# Design review: a minibinder for Kitasatospora SsgA

The target is the sporulation and cell division protein SsgA from Kitasatospora.

Target sequence: MAVTAARTTRVTLPLSPYPETAIEARLRYDSTDPYAVSLLFPPLHPDDDPVEWWFARALLDEGRRAPTGGGDVTVAPGPGATVHVTLCGRTGRAVVRIPDEAVAGFLRDSFALVPSGAEPAGADLDAELARLCT

Starting binder: GYSMEELRRKFMEVLEEEVELIESVEEFKEFWRRFVELARSTFIRKGIAFGVGEDGEVEAVKDPEVFELMEKAYDLYMERKEELEREERR

The predicted pose of the binder on its target:
Amino acid sequence: MAVTAARTTRVTLPLSPYPETAIEARLRYDSTDPYAVSLLFPPLHPDDDPVEWWFARALLDEGRRAPTGGGDVTVAPGPGATVHVTLCGRTGRAVVRIPDEAVAGFLRDSFALVPSGAEPAGADLDAELARLCT
Amino acid sequence: GYSMEELRRKFMEVLEEEVELIESVEEFKEFWRRFVELARSTFIRKGIAFGVGEDGEVEAVKDPEVFELMEKAYDLYMERKEELEREERR
């Protein structure tokens, strides 16, 4: 049985030609994938598909306190009690500014489901791959 | 566990095999959903982040080898899905 935590919050990011645009984004955690969180954005133009970013929960948690990461996603504290999530994709780079309170509350809810450091080991990969074939 | 190269090879081998075996569009779409979910979960544990679109197309991964895997996988998925869709329209 899956158990989830989620929080919808207003975030700001630059969307050309505008340097700051406010949109609603959704943070999600599912205990069946206990190392990951997702950040879902609505489609920015009517014909676009929504995009969901998946990355490590630990990155979000550590990044509240100090710049963390260095790959596709980095997380750092920002001014005005925000958390800055930098997403590097094929089409460019965006810095998403999220209220720290929203991130902290979401993480608290996720840790109530699966504490940091208590994430269960995943199933054997060979077993999971075999399940795809049947 | 497995090295990154071994992981990529294992995922591609499963996809290539199932592309030939599944003959229903709906079954193939369900396989693809599960394939993408497993790949995502596996590579996140290795520190890779994913930006994923609606059809399971990986749209943003900085790691070039994971991106190449998911791009090739998506191309195979779309090619076979379209073939199956044409067959069902007969």

Every statement about binding here rests on a computed assessment of the interface, and structures and outcomes alike are predicted rather than measured.

## Round 1: R40Y

If R40Y is applied to the binder, predicted binding drops sharply. Arg40, in the binder's second helix, lies against target Trp54, whereas the tyrosine variant cannot be placed reliably on the target. A rigid ring may be a poor substitute for a flexible, positively charged side chain beside tryptophan. The starting design remains the incumbent.

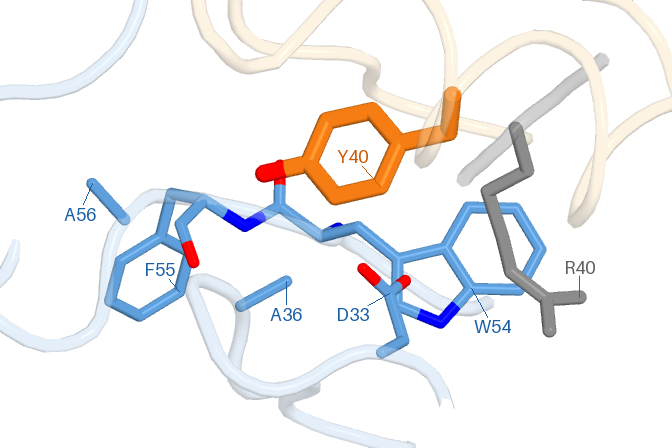
R40Y near target Asp33, Ala36, Trp54, Phe55 and Ala56, with the old side chain gray, the new one orange and target residues blue. These views use one predicted model apiece and draw its polar contacts as dashes; the description keeps to bonds found in a majority of the models.

## Round 2: G53Y

Predicted binding with G53Y improves. The binder's loop residue Gly53 only grazes target Pro50, while tyrosine reaches target Asp49 and Val51. Binder Glu54 and Glu59 no longer sit near the like charge of Asp49, and new hydrogen bonds form to target Arg90 and Asp72. Both the added packing and the reduced repulsion may contribute. G53Y is carried forward.

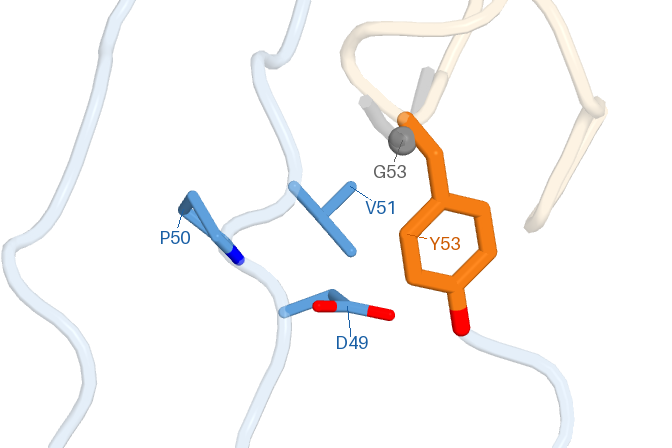
G53Y beside target Asp49, Pro50 and Val51.

## Round 3: A49S

Following A49S, the binder is predicted to bind more strongly. Alanine and serine at this loop position both rest against target Phe55 and Val73, so the local contacts do not explain the gain. Farther away, binder Glu18 picks up hydrogen bonds to target Thr134. A49S joins the incumbent.

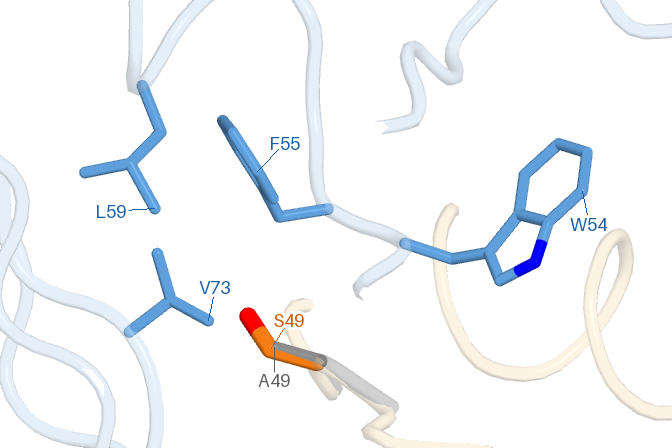
A49S with target Trp54, Phe55, Leu59 and Val73.

## Round 4: L38W

Once L38W is in the sequence, expected affinity is much lower. Leu38, in the binder's second helix, nestles among Leu125, Glu128, Leu129 and Leu132 of the target's C-terminal helix. Tryptophan keeps these partners and adds a hydrogen bond to Glu128, but binder Tyr2 loses target Asp126 and binder Phe11 loses target Leu129. The bulky ring probably disturbs how the helices fit together. Leu38 stays.

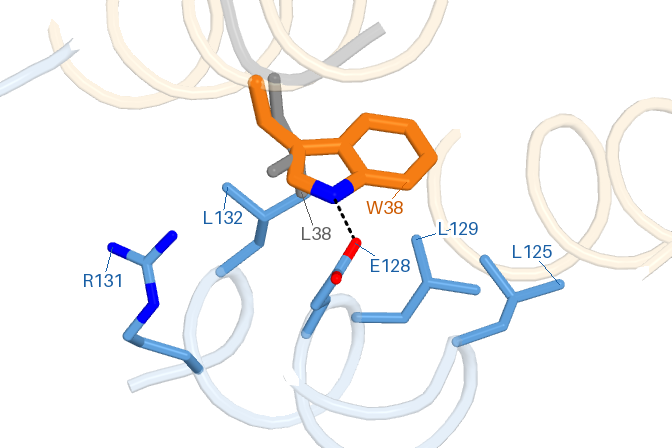
L38W among target Leu125, Glu128, Leu129, Arg131 and Leu132.

## Round 5: V52M

With V52M in place, the binder plausibly binds better, according to the prediction. Either residue in this binder strand makes a main-chain hydrogen bond to the backbone of target Glu52. Elsewhere, binder Glu59 loses a salt bridge to target Arg90, which leaves the improvement unexplained. V52M is kept alongside G53Y and A49S.

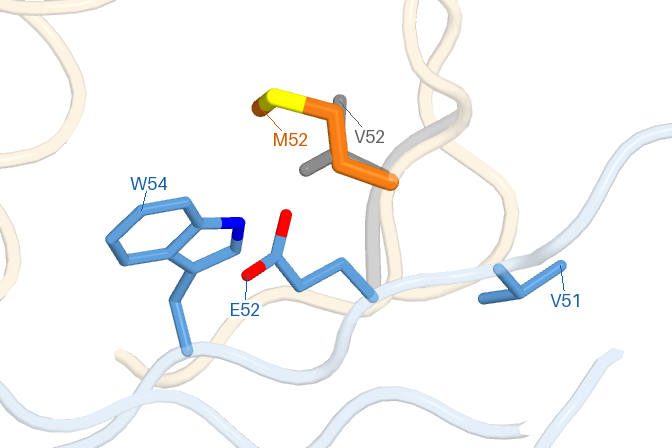
V52M next to target Val51, Glu52 and Trp54.

## Round 6: Y53K

If Y53K is applied, computed binding stays about flat. Lysine keeps tyrosine's contact with target Asp49 but gives up Val51, and binder Glu59 loses packing and a hydrogen bond with target Arg90. A long, positive side chain near the aspartate may offset those losses. The incumbent keeps Tyr53.

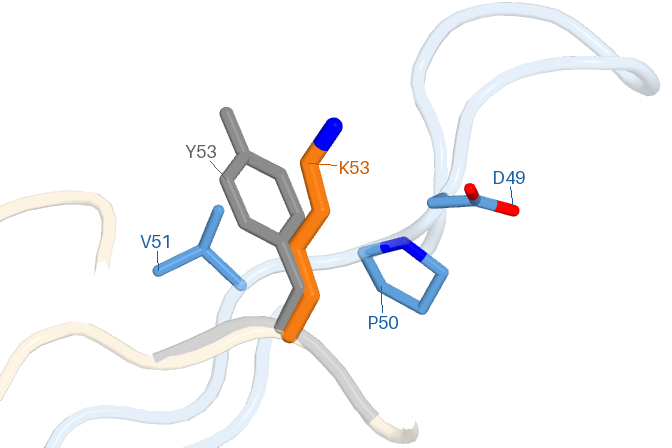
Y53K beside target Asp49, Pro50 and Val51.

## Round 7: V14M

Modelled binding with V14M holds at about the same level. Val14, in the binder's first helix, touches target Leu129 and Leu132, and methionine extends to Cys133 as well. The site seems to accommodate a longer hydrophobic side chain without rewarding its reach. The mutation is not adopted.

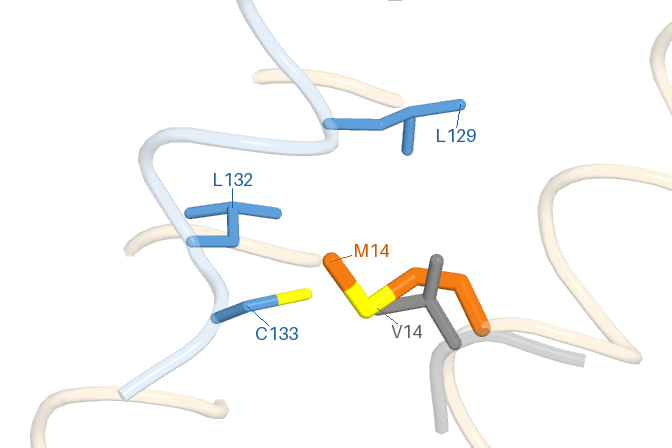
V14M facing target Leu129, Leu132 and Cys133.

## Round 8: F50K

Following F50K, the binder is predicted to bind far more weakly. Phe50, in the binder's strand, pairs its backbone with that of target Trp54, and with lysine no dependable bound arrangement emerges. Lysine could make the same hydrogen bond, so the phenyl ring may help hold the strand in position. Phe50 is retained.

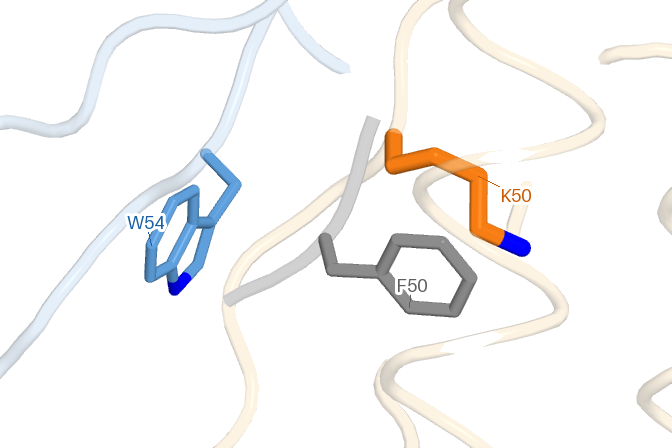
F50K alongside target Trp54.

## Round 9: E71L

Once E71L is in the sequence, predicted affinity is essentially unchanged. Glu71, in the binder's third helix, forms a salt bridge with target Arg90, while leucine finds no lasting partner on the target. Binder Glu59 now bridges to Arg90, which may compensate. The incumbent keeps Glu71.

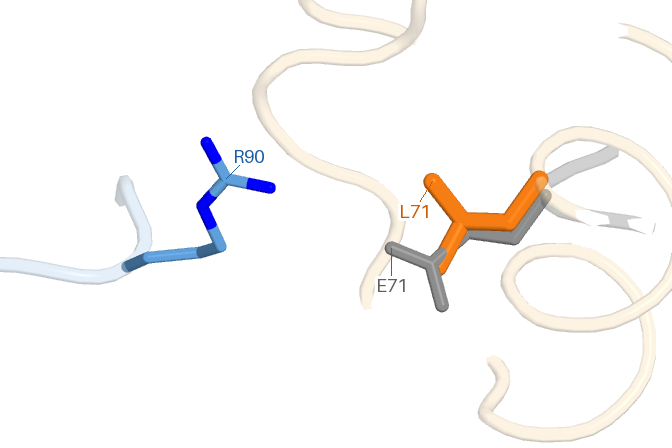
E71L with target Arg90.

## Round 10: Y53D

With Y53D in place, the prediction is that the binder plausibly binds worse. Tyrosine's packing against target Asp49 and Val51 gives way to a negative charge near Asp49. Binder Glu54 and Asp55 also end up close to that aspartate, and binder Glu59 loses contacts with target Arg90. Repulsion between the acidic loops is a likely cause. Tyr53 stays.

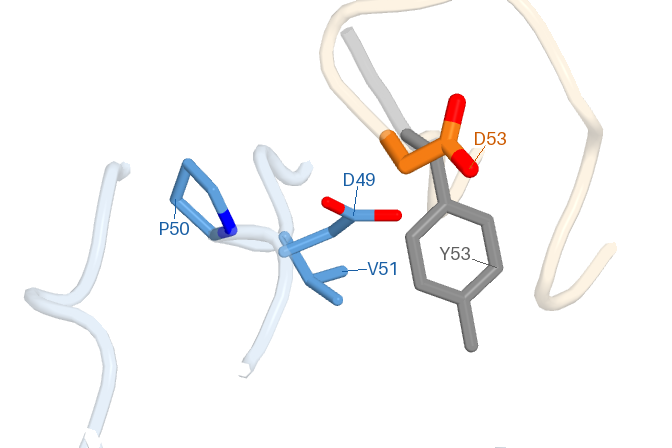
Y53D near target Asp49, Pro50 and Val51.

## Round 11: A60G

If A60G is applied, binding is expected to stay roughly level. The binder's loop residue Ala60 sits against target Trp53 and Asp72, while glycine only brushes these, Cys88 and Gly89. Neighboring binder Glu59 rearranges its backbone hydrogen bonding with target Arg90. The methyl group appears to contribute little, and the incumbent stands.

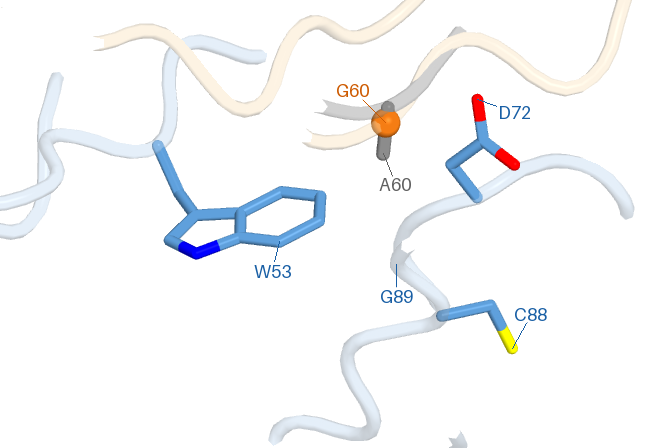
A60G with target Trp53, Asp72, Cys88 and Gly89.

## Round 12: R40F

Predicted binding with R40F worsens greatly. Phenylalanine still meets target Trp54, as arginine does, but binder Ile44 trades target Ala56 for Tyr35. Contact with the tryptophan is apparently insufficient by itself. Together with R40Y, this suggests that arginine's charge or flexibility matters here, perhaps through a cation–π interaction. Arg40 is retained.

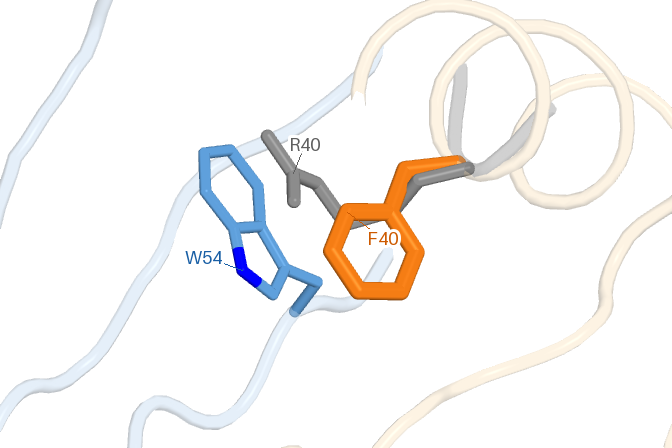
R40F beside target Trp54.

## Round 13: F35I

Following F35I, the modelled binder binds about as strongly as before. Both side chains reach from the binder's second helix to target Leu132, although binder Leu38 loses its own contact with that leucine. A smaller, nonaromatic hydrophobic residue seems adequate here. The incumbent keeps Phe35.

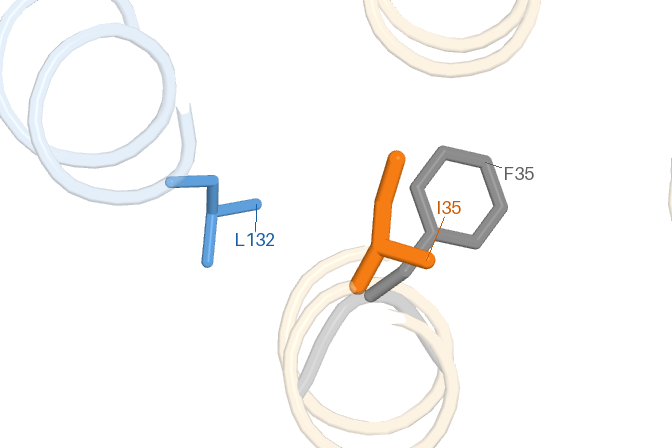
F35I facing target Leu132.

## Round 14: S49P

Once S49P is in the sequence, computed affinity is lower. Proline preserves serine's contacts with target Phe55 and Val73, but binder Lys62 loses its hydrogen bond to the backbone of target Gly70. Proline's restricted geometry may strain the loop leading into the binder's strand. Ser49 stays.

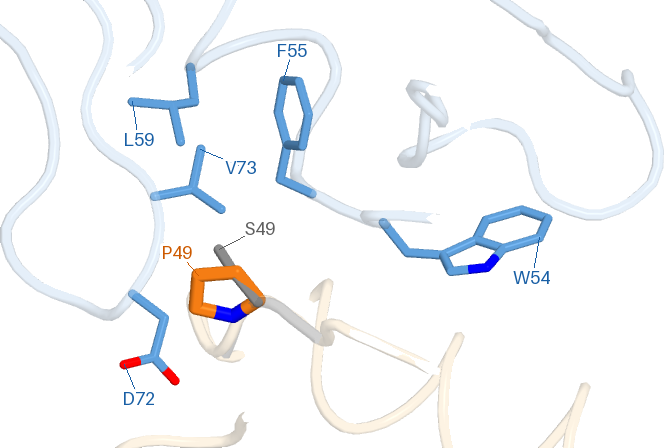
S49P with target Trp54, Phe55, Leu59, Asp72 and Val73.

## Round 15: Y53V

With Y53V in place, the binder is predicted to bind much worse. Valine still touches target Asp49 but lacks tyrosine's contact with Val51. Binder Glu59 also leaves Val51, and both it and binder Val58 lose hydrogen bonds to target Arg90. Given that tyrosine and lysine are accepted, a short, β-branched side chain may distort this loop. The incumbent is unchanged.

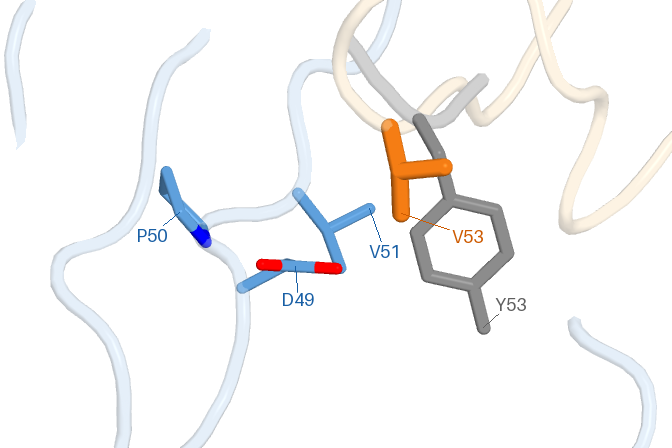
Y53V beside target Asp49, Pro50 and Val51.

## Round 16: L38M

If L38M is applied, predicted binding hardly moves. Methionine keeps leucine's contacts with target Glu128, Leu129 and Leu132 but drops Leu125, and binder Phe35 loses target Leu132. A flexible chain of similar size probably fits between the helices more easily than tryptophan does. Leu38 is retained.

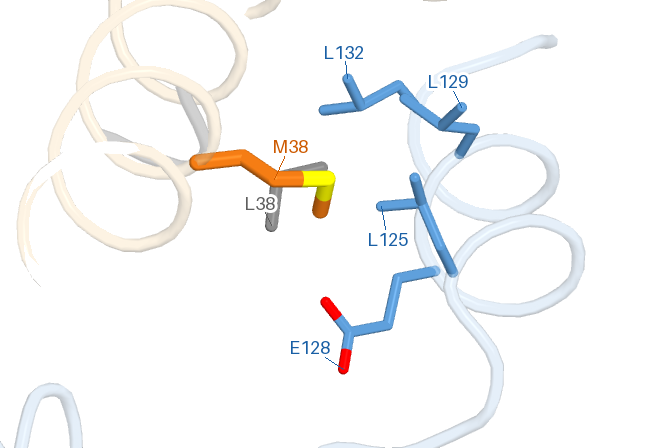
L38M among target Leu125, Glu128, Leu129 and Leu132.

## Round 17: F50P

Computed binding with F50P worsens severely. Binder Phe50 shares a backbone hydrogen bond with target Trp54, whereas the proline variant yields no trustworthy model of the complex. Proline lacks an amide hydrogen and suits strands poorly, though the lysine result suggests that losing the phenyl ring may be damaging in itself. Phe50 stays.

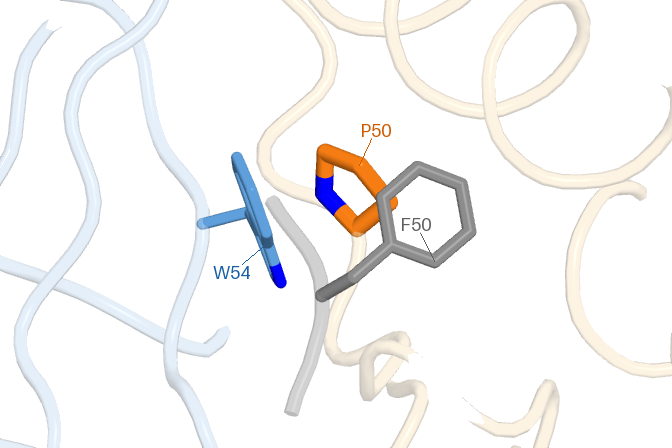
F50P, superimposed on the earlier design's pose, beside target Trp54.

## The final design

The best design carries A49S, V52M and G53Y, and its predicted binding is far better than that of the starting binder. Its interface is modelled with confidence.

Final binder: GYSMEELRRKFMEVLEEEVELIESVEEFKEFWRRFVELARSTFIRKGISFGMYEDGEVEAVKDPEVFELMEKAYDLYMERKEELEREERR

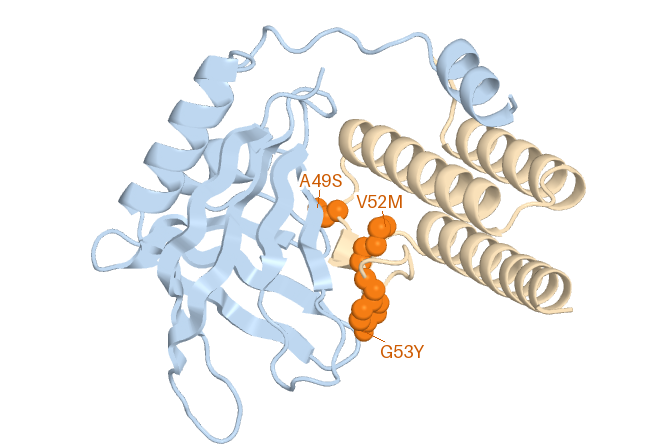
The whole final complex, with the target pale blue, the binder pale orange and side chains that differ from the start as orange spheres.

## What SsgA wants from a binder

The predictions favor a binder that pairs a strand with target Glu52 and Trp54 while covering the leucines of the target's C-terminal helix. In and around that binder strand, they favor phenylalanine at 50, methionine over valine at 52, serine over alanine at 49, and arginine at 40 against target Trp54. Binder position 53 does best with a long side chain near target Asp49, with tyrosine and lysine performing similarly. Binder residues 58 to 62 add hydrogen bonds to target Arg90, Asp72 and Gly70, while the side chains of binder Ala60 and Glu71 each appear dispensable.

Against target Leu125, Leu129 and Leu132, the predictions favor hydrophobic binder residues that fit the available space: valine or methionine at 14, phenylalanine or isoleucine at 35, and leucine or methionine at 38. Binder Tyr2 and Lys10 engage target Asp126, and binder Ile44 covers target Ala36 and Trp54 to Ala56, but these positions are untested.

The binder substitutions to avoid, on these predictions, are tyrosine or phenylalanine at 40, tryptophan at 38, proline at 49 or 50, lysine at 50, and aspartate or valine at 53.